# Mutating a minibinder against a CopG family regulator

The target is a CopG family transcriptional regulator from Alkalispirochaeta: MAAPSEQKIRYGFVGIIVENRQRLGARINQILATHADCIVGRLGLPNLEEGTLSIITLIVRASTDEMGSLSGKLGALPGVTVKTGLQSLPGATTPGGEPGAESGAESGEKP

The starting binder is a 65-residue miniprotein: DEEALKELLNRYFIDASPLKLLREEEGKFYSAFEFAKDPNTIYHAILFYDENGEIIAYIIWTRRQ

In silico complex, binder last:
Amino acid sequence: MAAPSEQKIRYGFVGIIVENRQRLGARINQILATHADCIVGRLGLPNLEEGTLSIITLIVRASTDEMGSLSGKLGALPGVTVKTGLQSLPGATTPGGEPGAESGAESGEKP
Amino acid sequence: DEEALKELLNRYFIDASPLKLLREEEGKFYSAFEFAKDPNTIYHAILFYDENGEIIAYIIWTRRQ
């Protein structure tokens, strides 16, 4: 049983694939603005496939809770795929650090 | 200009409404900007364009002073 939440701030990344940016852009913008304090950098290719596909990579500094909130909101949007990672802490405190251990539960990724 | 920049950044997921433009540099296929959110936080942005003026990539990051 992990602690209720790991509050330690860690660096990580969020990969976001957006199918149909024109339809989803405002919602994505609102979510990212809500979490702007934890986003330290981003790169985007916004006009792939003649503007029907956008890929955004974020570099974040966040707690596990804030990462889960950000990725959960993004992944709940239809047509948005989200992949995340956070740096491991010294001492191998990674109860769910194995990739895909929780996949198919509620991560927004389908098995 | 500054309002056009803010609108453009808003399209690519940055709320730039309260930001103050500090520096700007423009080339044929890129624009580079520096703008302040507050005295301790500087945003840097580089936008890359194709021959038609469409944005093909962007990089945005923050730096603390």

The site centres on a target strand running from V40 to L45, with I39 in the loop before it and P46 and N47 in the loop after. Alongside lies a helical surface that includes R21, N29, A33, A36 and D37. All structures here are computed, so every effect on binding is a prediction rather than a measurement.

The binder's fourth strand pairs with that target strand, with Y58, I60 and T62 making backbone hydrogen bonds to target G44, R42 and V40, respectively. Its first helix and the following loop also reach the target. Each design is compared with the reference, meaning the best design so far.

## 1. Y12V/F13A/I14G

Binder Y12, in the first helix, rests on target P46. In the following loop, F13 nestles among target G25, I28, N29, L32 and I56, while I14 grazes target N29 and R42. Y12V/F13A/I14G leaves the predicted hold on the target about as it was, so the start remains the reference.

All three smaller residues merely brush the region around target A36, and binder K37 loses its salt bridge to target D37. The contacts do not explain why these losses cost so little.

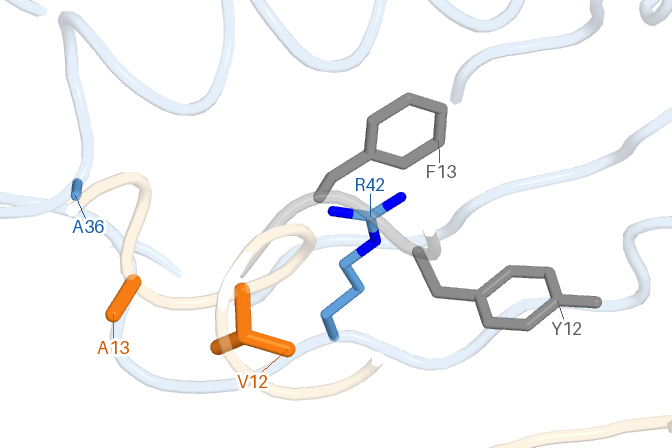
F13A and Y12V near target A36 and R42, with the old binder laid onto the new pose, old side chains gray, new ones orange and target residues blue. The close-ups each come from a single predicted structure, whose polar contacts are dashed; a bond that most other predictions lack is treated as absent in the text.

## 2. Y12V/F13N/T62I

The same two aromatics change, along with T62, which hydrogen bonds to the backbone of target V40. The Y12V/F13N/T62I change is predicted to help binding, and this becomes the reference.

V12 still meets target P46, N13 lies against target G25, and I62 keeps the strand pairing while packing against target V40. Binder K37 again loses its salt bridge. Isoleucine plausibly suits a valine neighbour, but its contribution is not isolated.

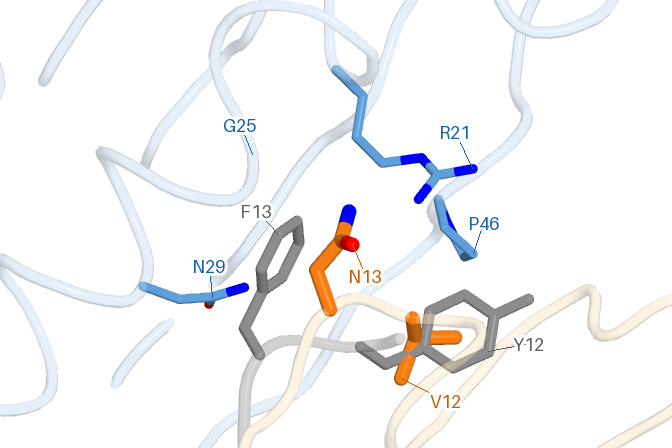
F13N and Y12V, overlaid in the new pose, with target R21, G25, N29 and P46.

## 3. K6V/N13A/W61I

Helix residue K6 has no stable target contact, N13 touches target G25, and W61 on the pairing strand skims target V40 and G41. In the model, K6V/N13A/W61I binds about as effectively as the reference and is not kept.

A13 meets target N29 and makes a backbone hydrogen bond to target R42. Binder I62 reaches target I39, and binder R64 bonds to the backbone of target A36 and I39. Extra contacts evidently need not bring a net gain.

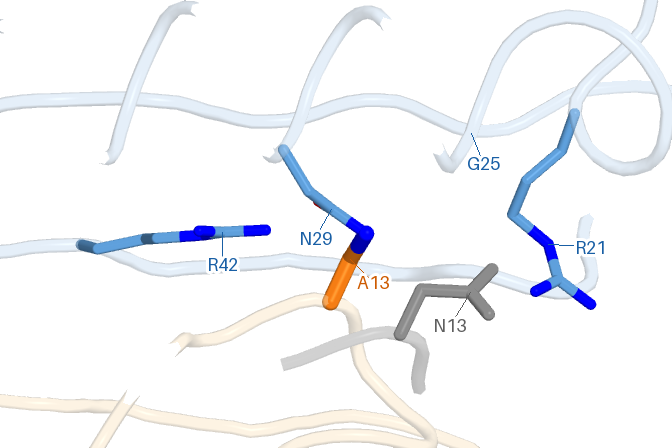
N13A with target R21, G25, N29 and R42.

## 4. R11Q/N13S/R64V

Binder R11, in the first helix, and R64, near the C terminus, lightly touch target R21 and D37, respectively, while N13 sits against target G25. R11Q/N13S/R64V is expected to lower affinity, and the reference stands.

Neither Q11 nor V64 holds a contact, and S13 only grazes target N29. Thinner contact in both regions may account for the loss.

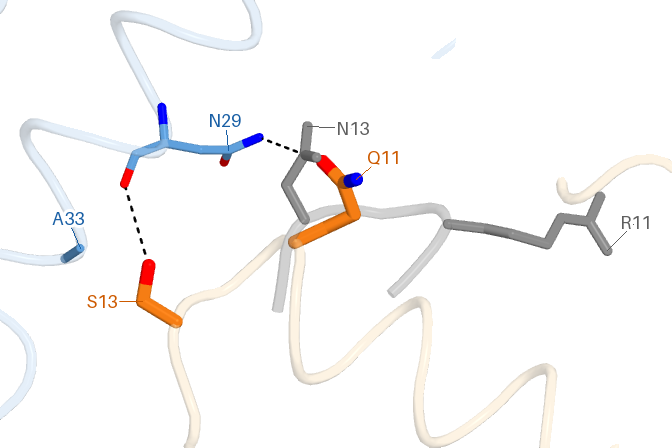
N13S and R11Q, overlaid in the new pose, with target N29 and A33.

## 5. Y58L/I59Y/W61Y

Y58 hydrogen bonds to target R42 and lies across target R42, L43, G44 and P46. I59 leans on target L43, and W61 skims target V40 and G41. Y58L/I59Y/W61Y leaves the modelled hold far looser and is dropped.

The binder can no longer be placed reliably, so there are no new contacts to interpret. Reshaping three side chains on the pairing strand may disturb its fit or its folding.

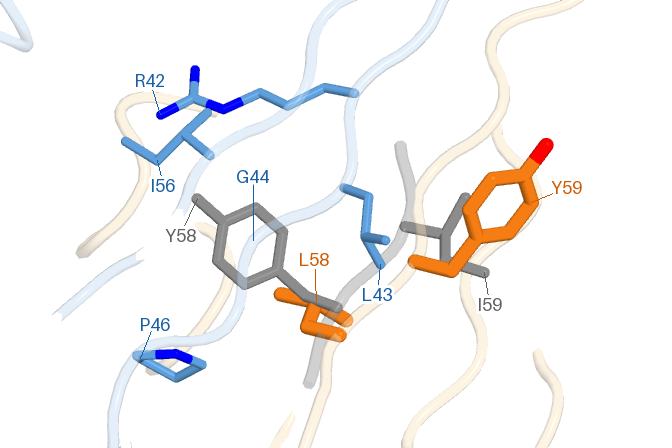
Y58L and I59Y with target R42, L43, G44, P46 and I56.

## 6. R11E/W61I

R11 sits at the edge of contact with target R21, as W61 does with target V40 and G41. The R11E/W61I change helps predicted binding, and both mutations enter the reference.

E11 forms a salt bridge with target R21 and a backbone hydrogen bond to target N29, while I61 stays peripheral. Binder V12, N13 and I62 gain packing against target R42, N29 and I39, respectively, and I14 leaves target R42. Pairing opposite charges makes chemical sense here, although neither mutation is tested alone.

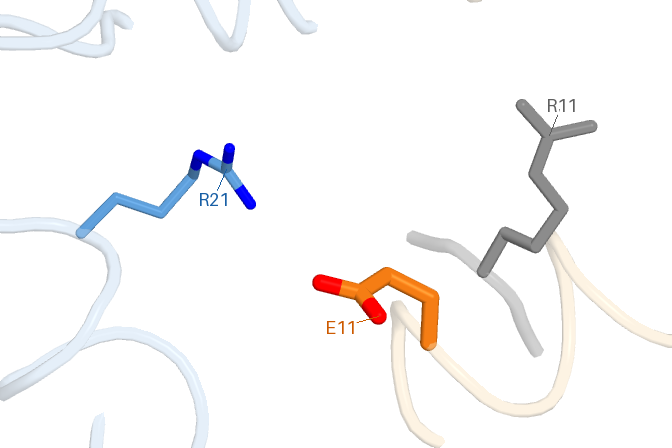
R11E, overlaid in the new pose, with target R21.

## 7. P39E/A45I/I55L

Binder P39, in a loop, and A45, in the third strand, make no lasting target contact. Loop residue I55 brushes target P46 and N47. P39E/A45I/I55L is a stronger binder in the model and becomes the reference.

The new residues touch the target no more than the old ones did. Elsewhere, binder N13 gains a hydrogen bond to the backbone of target N29, and I59 eases off target L43. The contacts offer no clear explanation, and the effect may be indirect.

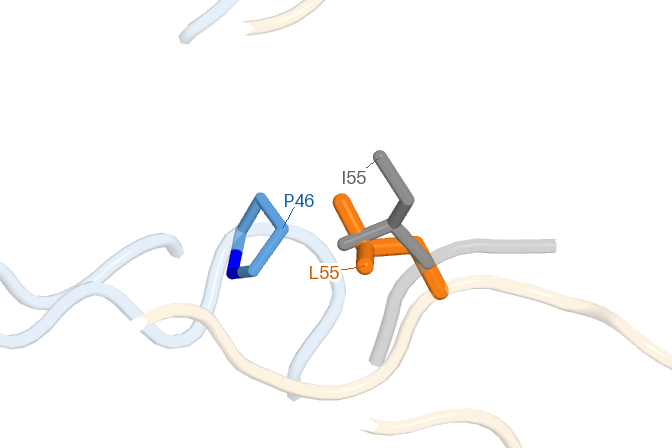
I55L with target P46.

## 8. L55F/Y58F/I61K

L55 and I61 lie at the margins of the interface, while Y58 hydrogen bonds to target R42 and covers target R42 and G44. L55F/Y58F/I61K is expected to lower affinity sharply and is set aside.

F58 keeps the packing and backbone pairing but, lacking a hydroxyl, loses the bond to target R42. F55 and K61 remain marginal. The missing bond could matter, as could placing a charge beside the nonpolar target V40.

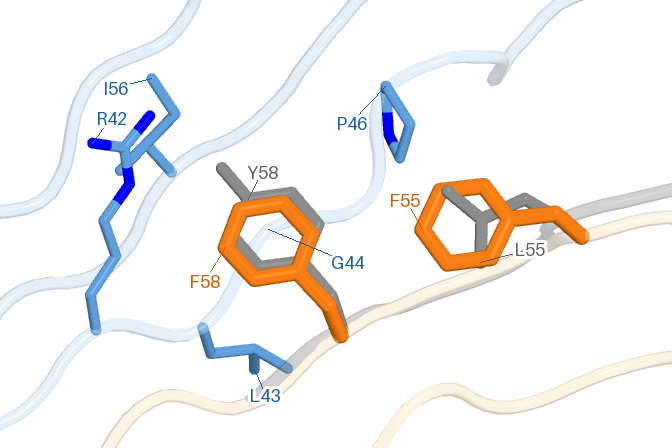
Y58F and L55F with target R42, L43, G44, P46 and I56.

## 9. E11R/N13F/I62V

E11 pairs with target R21, N13 bonds to the backbone of target N29, and I62 rests on target V40. E11R/N13F/I62V leaves the predicted grip much looser, so the reference is unchanged.

F13 recovers its broad starting contacts and V62 preserves those with target V40. However, R11 puts a positive charge close to target R21, and binder Y58 loses its bond to target R42. Repulsion and lost polar contacts may outweigh the added packing.

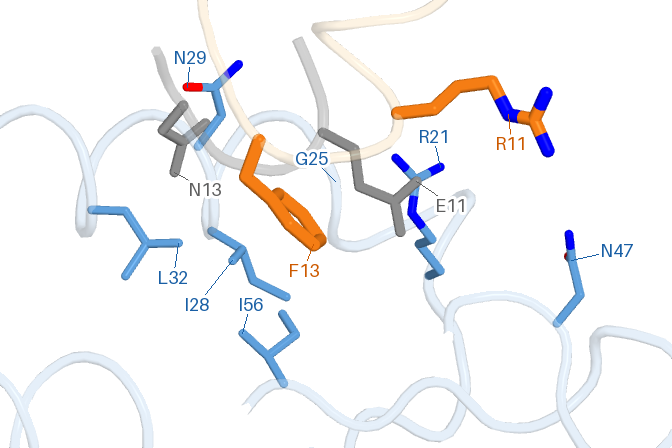
N13F and E11R, overlaid in the new pose, with target R21, G25, I28, N29, L32, N47 and I56.

## 10. E11T/I61G/I62Y

E11 holds the salt bridge to target R21, I61 skims target V40 and G41, and I62 pairs with target V40. The E11T/I61G/I62Y change badly hurts computed binding and is discarded.

T11 makes only a backbone hydrogen bond to target R21. Y62 lies against target I39 and V40 but loses the backbone pairing. Glycine is a poor strand former, so G61 beside a bulky ring may loosen this end of the sheet.

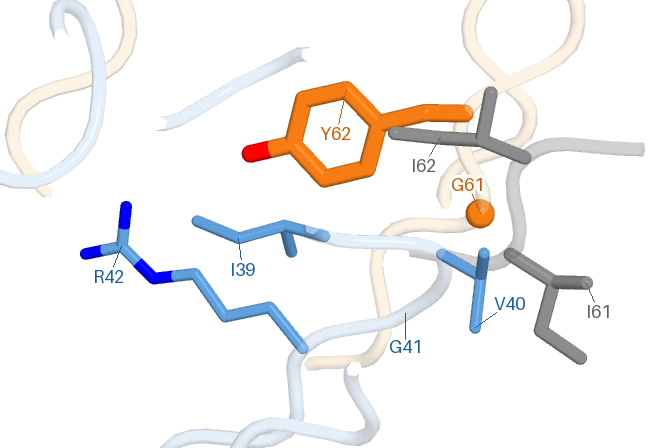
I62Y and I61G with target I39, V40, G41 and R42.

## 11. E11Y/I59S/I61N

E11, the partner of target R21, changes alongside I59 and I61, which lightly touch the target strand between V40 and L43. E11Y/I59S/I61N is predicted to be a far weaker binder and is not kept.

Y11 retains the backbone bond to target N29 but cannot form the salt bridge. S59 and N61 make the same light contacts as before, though both favor a strand less than isoleucine does. Either lost charge pairing or a less stable strand could contribute.

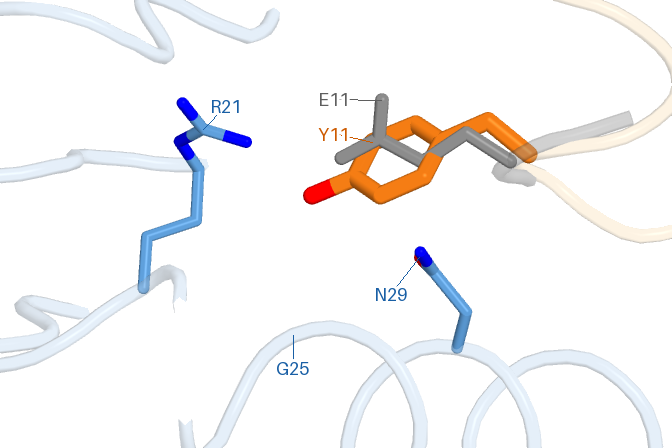
E11Y with target R21, G25 and N29.

## 12. Y58F/I62F/R64Y

Y58 bonds to target R42, and I62 sits on target V40. In this reference, R64 hydrogen bonds to the backbone of target A36 and I39 and lies against target D37. Y58F/I62F/R64Y is expected to reduce affinity greatly, and the reference stays.

Both phenylalanines preserve the strand pairing, but F58 lacks the bond to target R42 and Y64 finds no stable contact. This suggests that pairing and packing cannot replace the polar side-chain interactions.

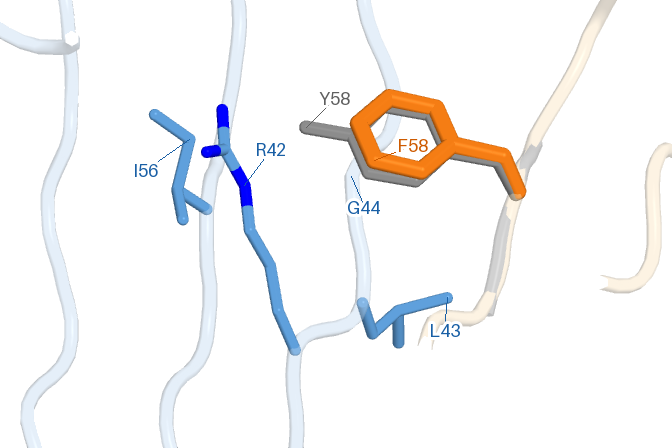
Y58F with target R42, L43, G44 and I56.

## 13. N13S/L55Y/R64V

N13 bonds to the target backbone at N29, and R64 does so at A36 and I39. L55 brushes target P46 and N47. N13S/L55Y/R64V leaves the modelled hold far looser and is dropped.

S13 and Y55 make only glancing contacts, and V64 has none that persist. Serine and valine are probably too short to reach the old partners, and valine's side chain cannot hydrogen bond. Design 4 shares both mutations, so their effects remain entangled.

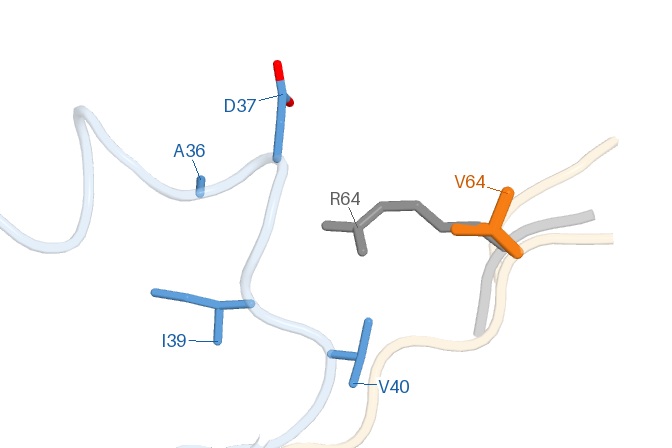
R64V with target A36, D37, I39 and V40.

## 14. A57G/Y58D

On the pairing strand, A57 touches target L45 and Y58 covers target R42 and G44. The A57G/Y58D change is predicted to hurt binding severely and is not carried forward.

D58 does form a salt bridge with target R42 and stays paired with target G44. But G57 loses the packing on target L45, and binder E11 and N13 lose their hydrogen bonds to target N29. The new charge pair apparently cannot make up for removing both ring and methyl group.

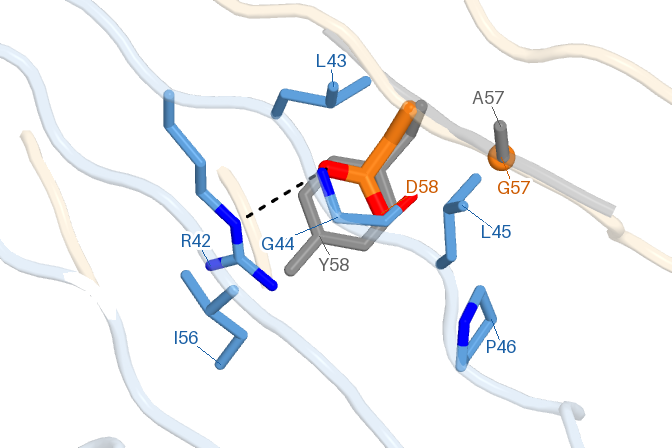
Y58D and A57G with target R42, L43, G44, L45, P46 and I56.

## 15. Y49F/I61W

Y49, in the third strand, has no stable target contact, and I61 grazes target V40 and G41. Y49F/I61W is computed to be about as effective a binder as the reference, which is retained.

W61 now packs against target V40, while binder I62 gives up that packing and R64 eases off target D37. This looks like an even trade, and it suggests that position 61 tolerates either hydrophobic residue.

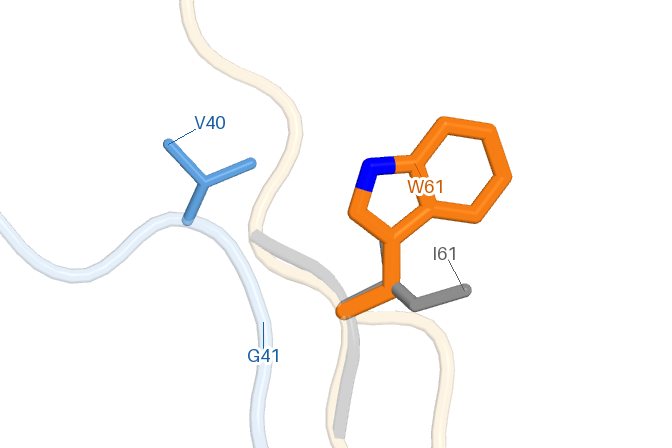
I61W with target V40 and G41.

## 16. N13D/Y58F/R64Q

All three side chains make hydrogen bonds: N13 to target N29, Y58 to target R42, and R64 to target A36 and I39. N13D/Y58F/R64Q is expected to cut affinity steeply and is set aside.

Those bonds all disappear, although D13 and F58 still pack against the target and Q64 brushes target R61. Binder E11 also loses its salt bridge. Similar shape seems insufficient when the hydrogen bonding groups change.

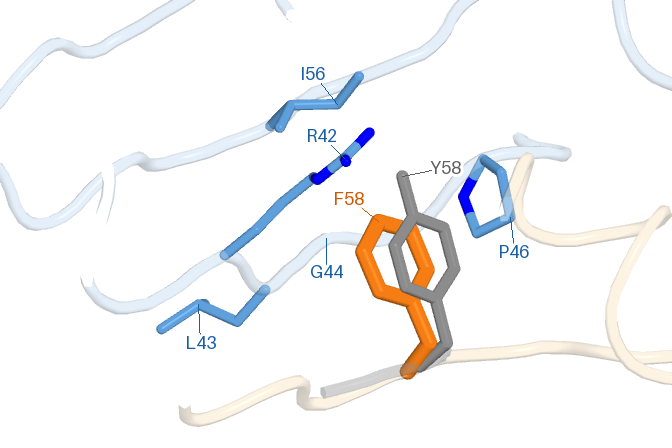
Y58F with target R42, L43, G44, P46 and I56.

## 17. I14G/P18T/L19W

These binder loop residues have no persistent contact with the target. I14G/P18T/L19W leaves the predicted hold looser, and the reference stands.

The replacements make no stable contact either, yet binder E11 loses its salt bridge to target R21 and N13 its bond to target N29. The altered loop may position those residues less well.

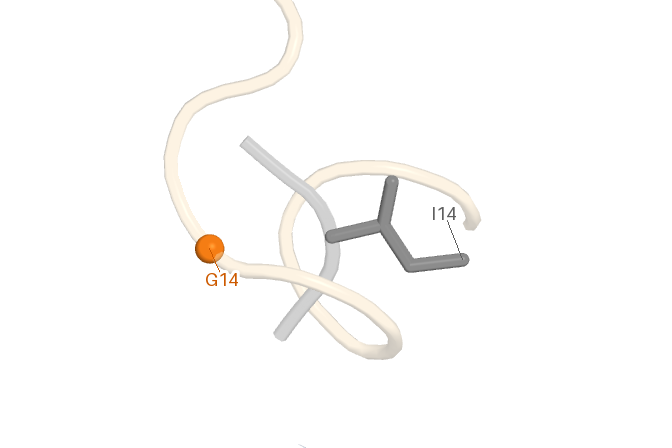
I14G, overlaid in the new pose, with no target residue close enough to draw.

## 18. E11R/N13M/F29Y

E11 and N13 engage target R21 and N29, while the binder's own F29, in a loop, has no steady partner on the target. The E11R/N13M/F29Y change greatly hurts modelled binding and is discarded.

M13 lies against target N29 and R42, but neither R11 nor Y29 holds a contact. As in design 9, nonpolar packing at position 13 seems not to offset the lost polar bonds and reversed charge.

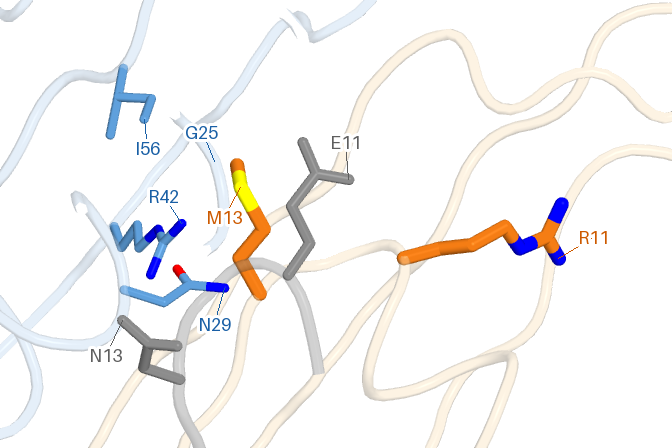
N13M and E11R, overlaid in the new pose, with target G25, N29, R42 and I56.

## 19. I56Y/A57L/I60Y

Binder I56 skims target G44 through P46, A57 rests on target L45, and I60 pairs with target R42. I56Y/A57L/I60Y is a far weaker binder by prediction and is not kept.

No reliable pose emerges. Three larger side chains may crowd the pairing strand or disrupt the binder's fold, but there are no contacts to confirm either idea.

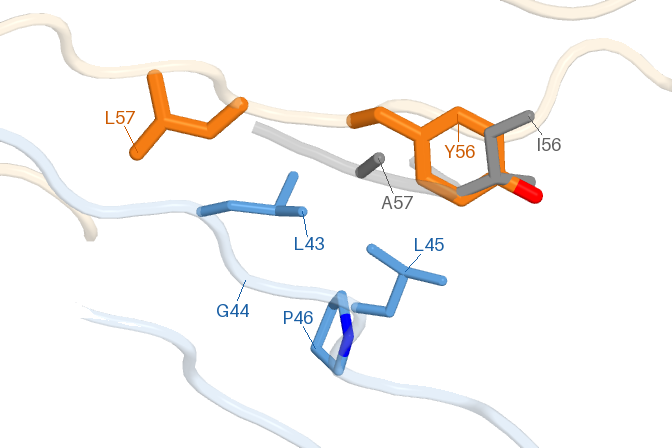
I56Y and A57L, laid onto the earlier design's pose, with target L43, G44, L45 and P46.

## What this target wants

The best binder is design 7, which carries R11E/Y12V/F13N/P39E/A45I/I55L/W61I/T62I: DEEALKELLNEVNIDASPLKLLREEEGKFYSAFEFAKDENTIYHIILFYDENGELIAYIIIIRRQ

It is predicted to bind far better than the start, and its interface is modelled with confidence.

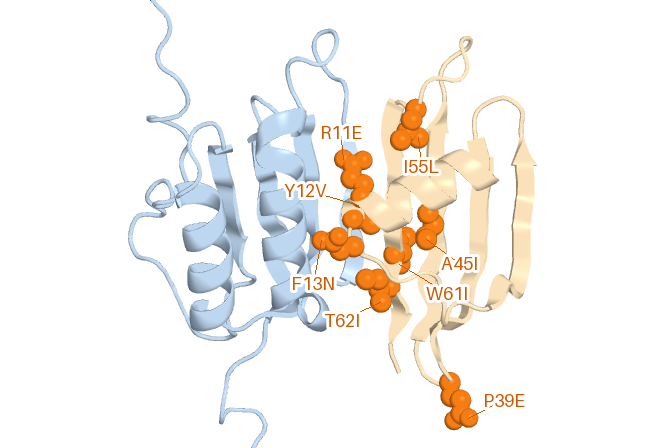
The final complex, with the target pale blue, the binder pale orange and side chains that differ from the start as orange spheres.

The predictions favor a binder strand that pairs through positions 58, 60 and 62 with target G44, R42 and V40. Along it, they favor alanine at 57 against target L45, tyrosine at 58 offering both ring and hydroxyl to target R42, isoleucine at 62 against target V40, and arginine at 64 reaching the backbone of target A36 and I39. Position 61 accepts isoleucine or tryptophan.

Beside the strand, the favored arrangement has glutamate at binder position 11 opposite target R21, a compact valine at 12 against target R42, and asparagine at 13 bonding to the backbone of target N29.

The predictions disfavor designs that give up the acid at 11, remove the hydrogen bonding groups at 58 and 64, or put glycine, small polar residues or several new bulky side chains into the pairing strand. Because every design changes several residues together, these preferences are best supported as a combination.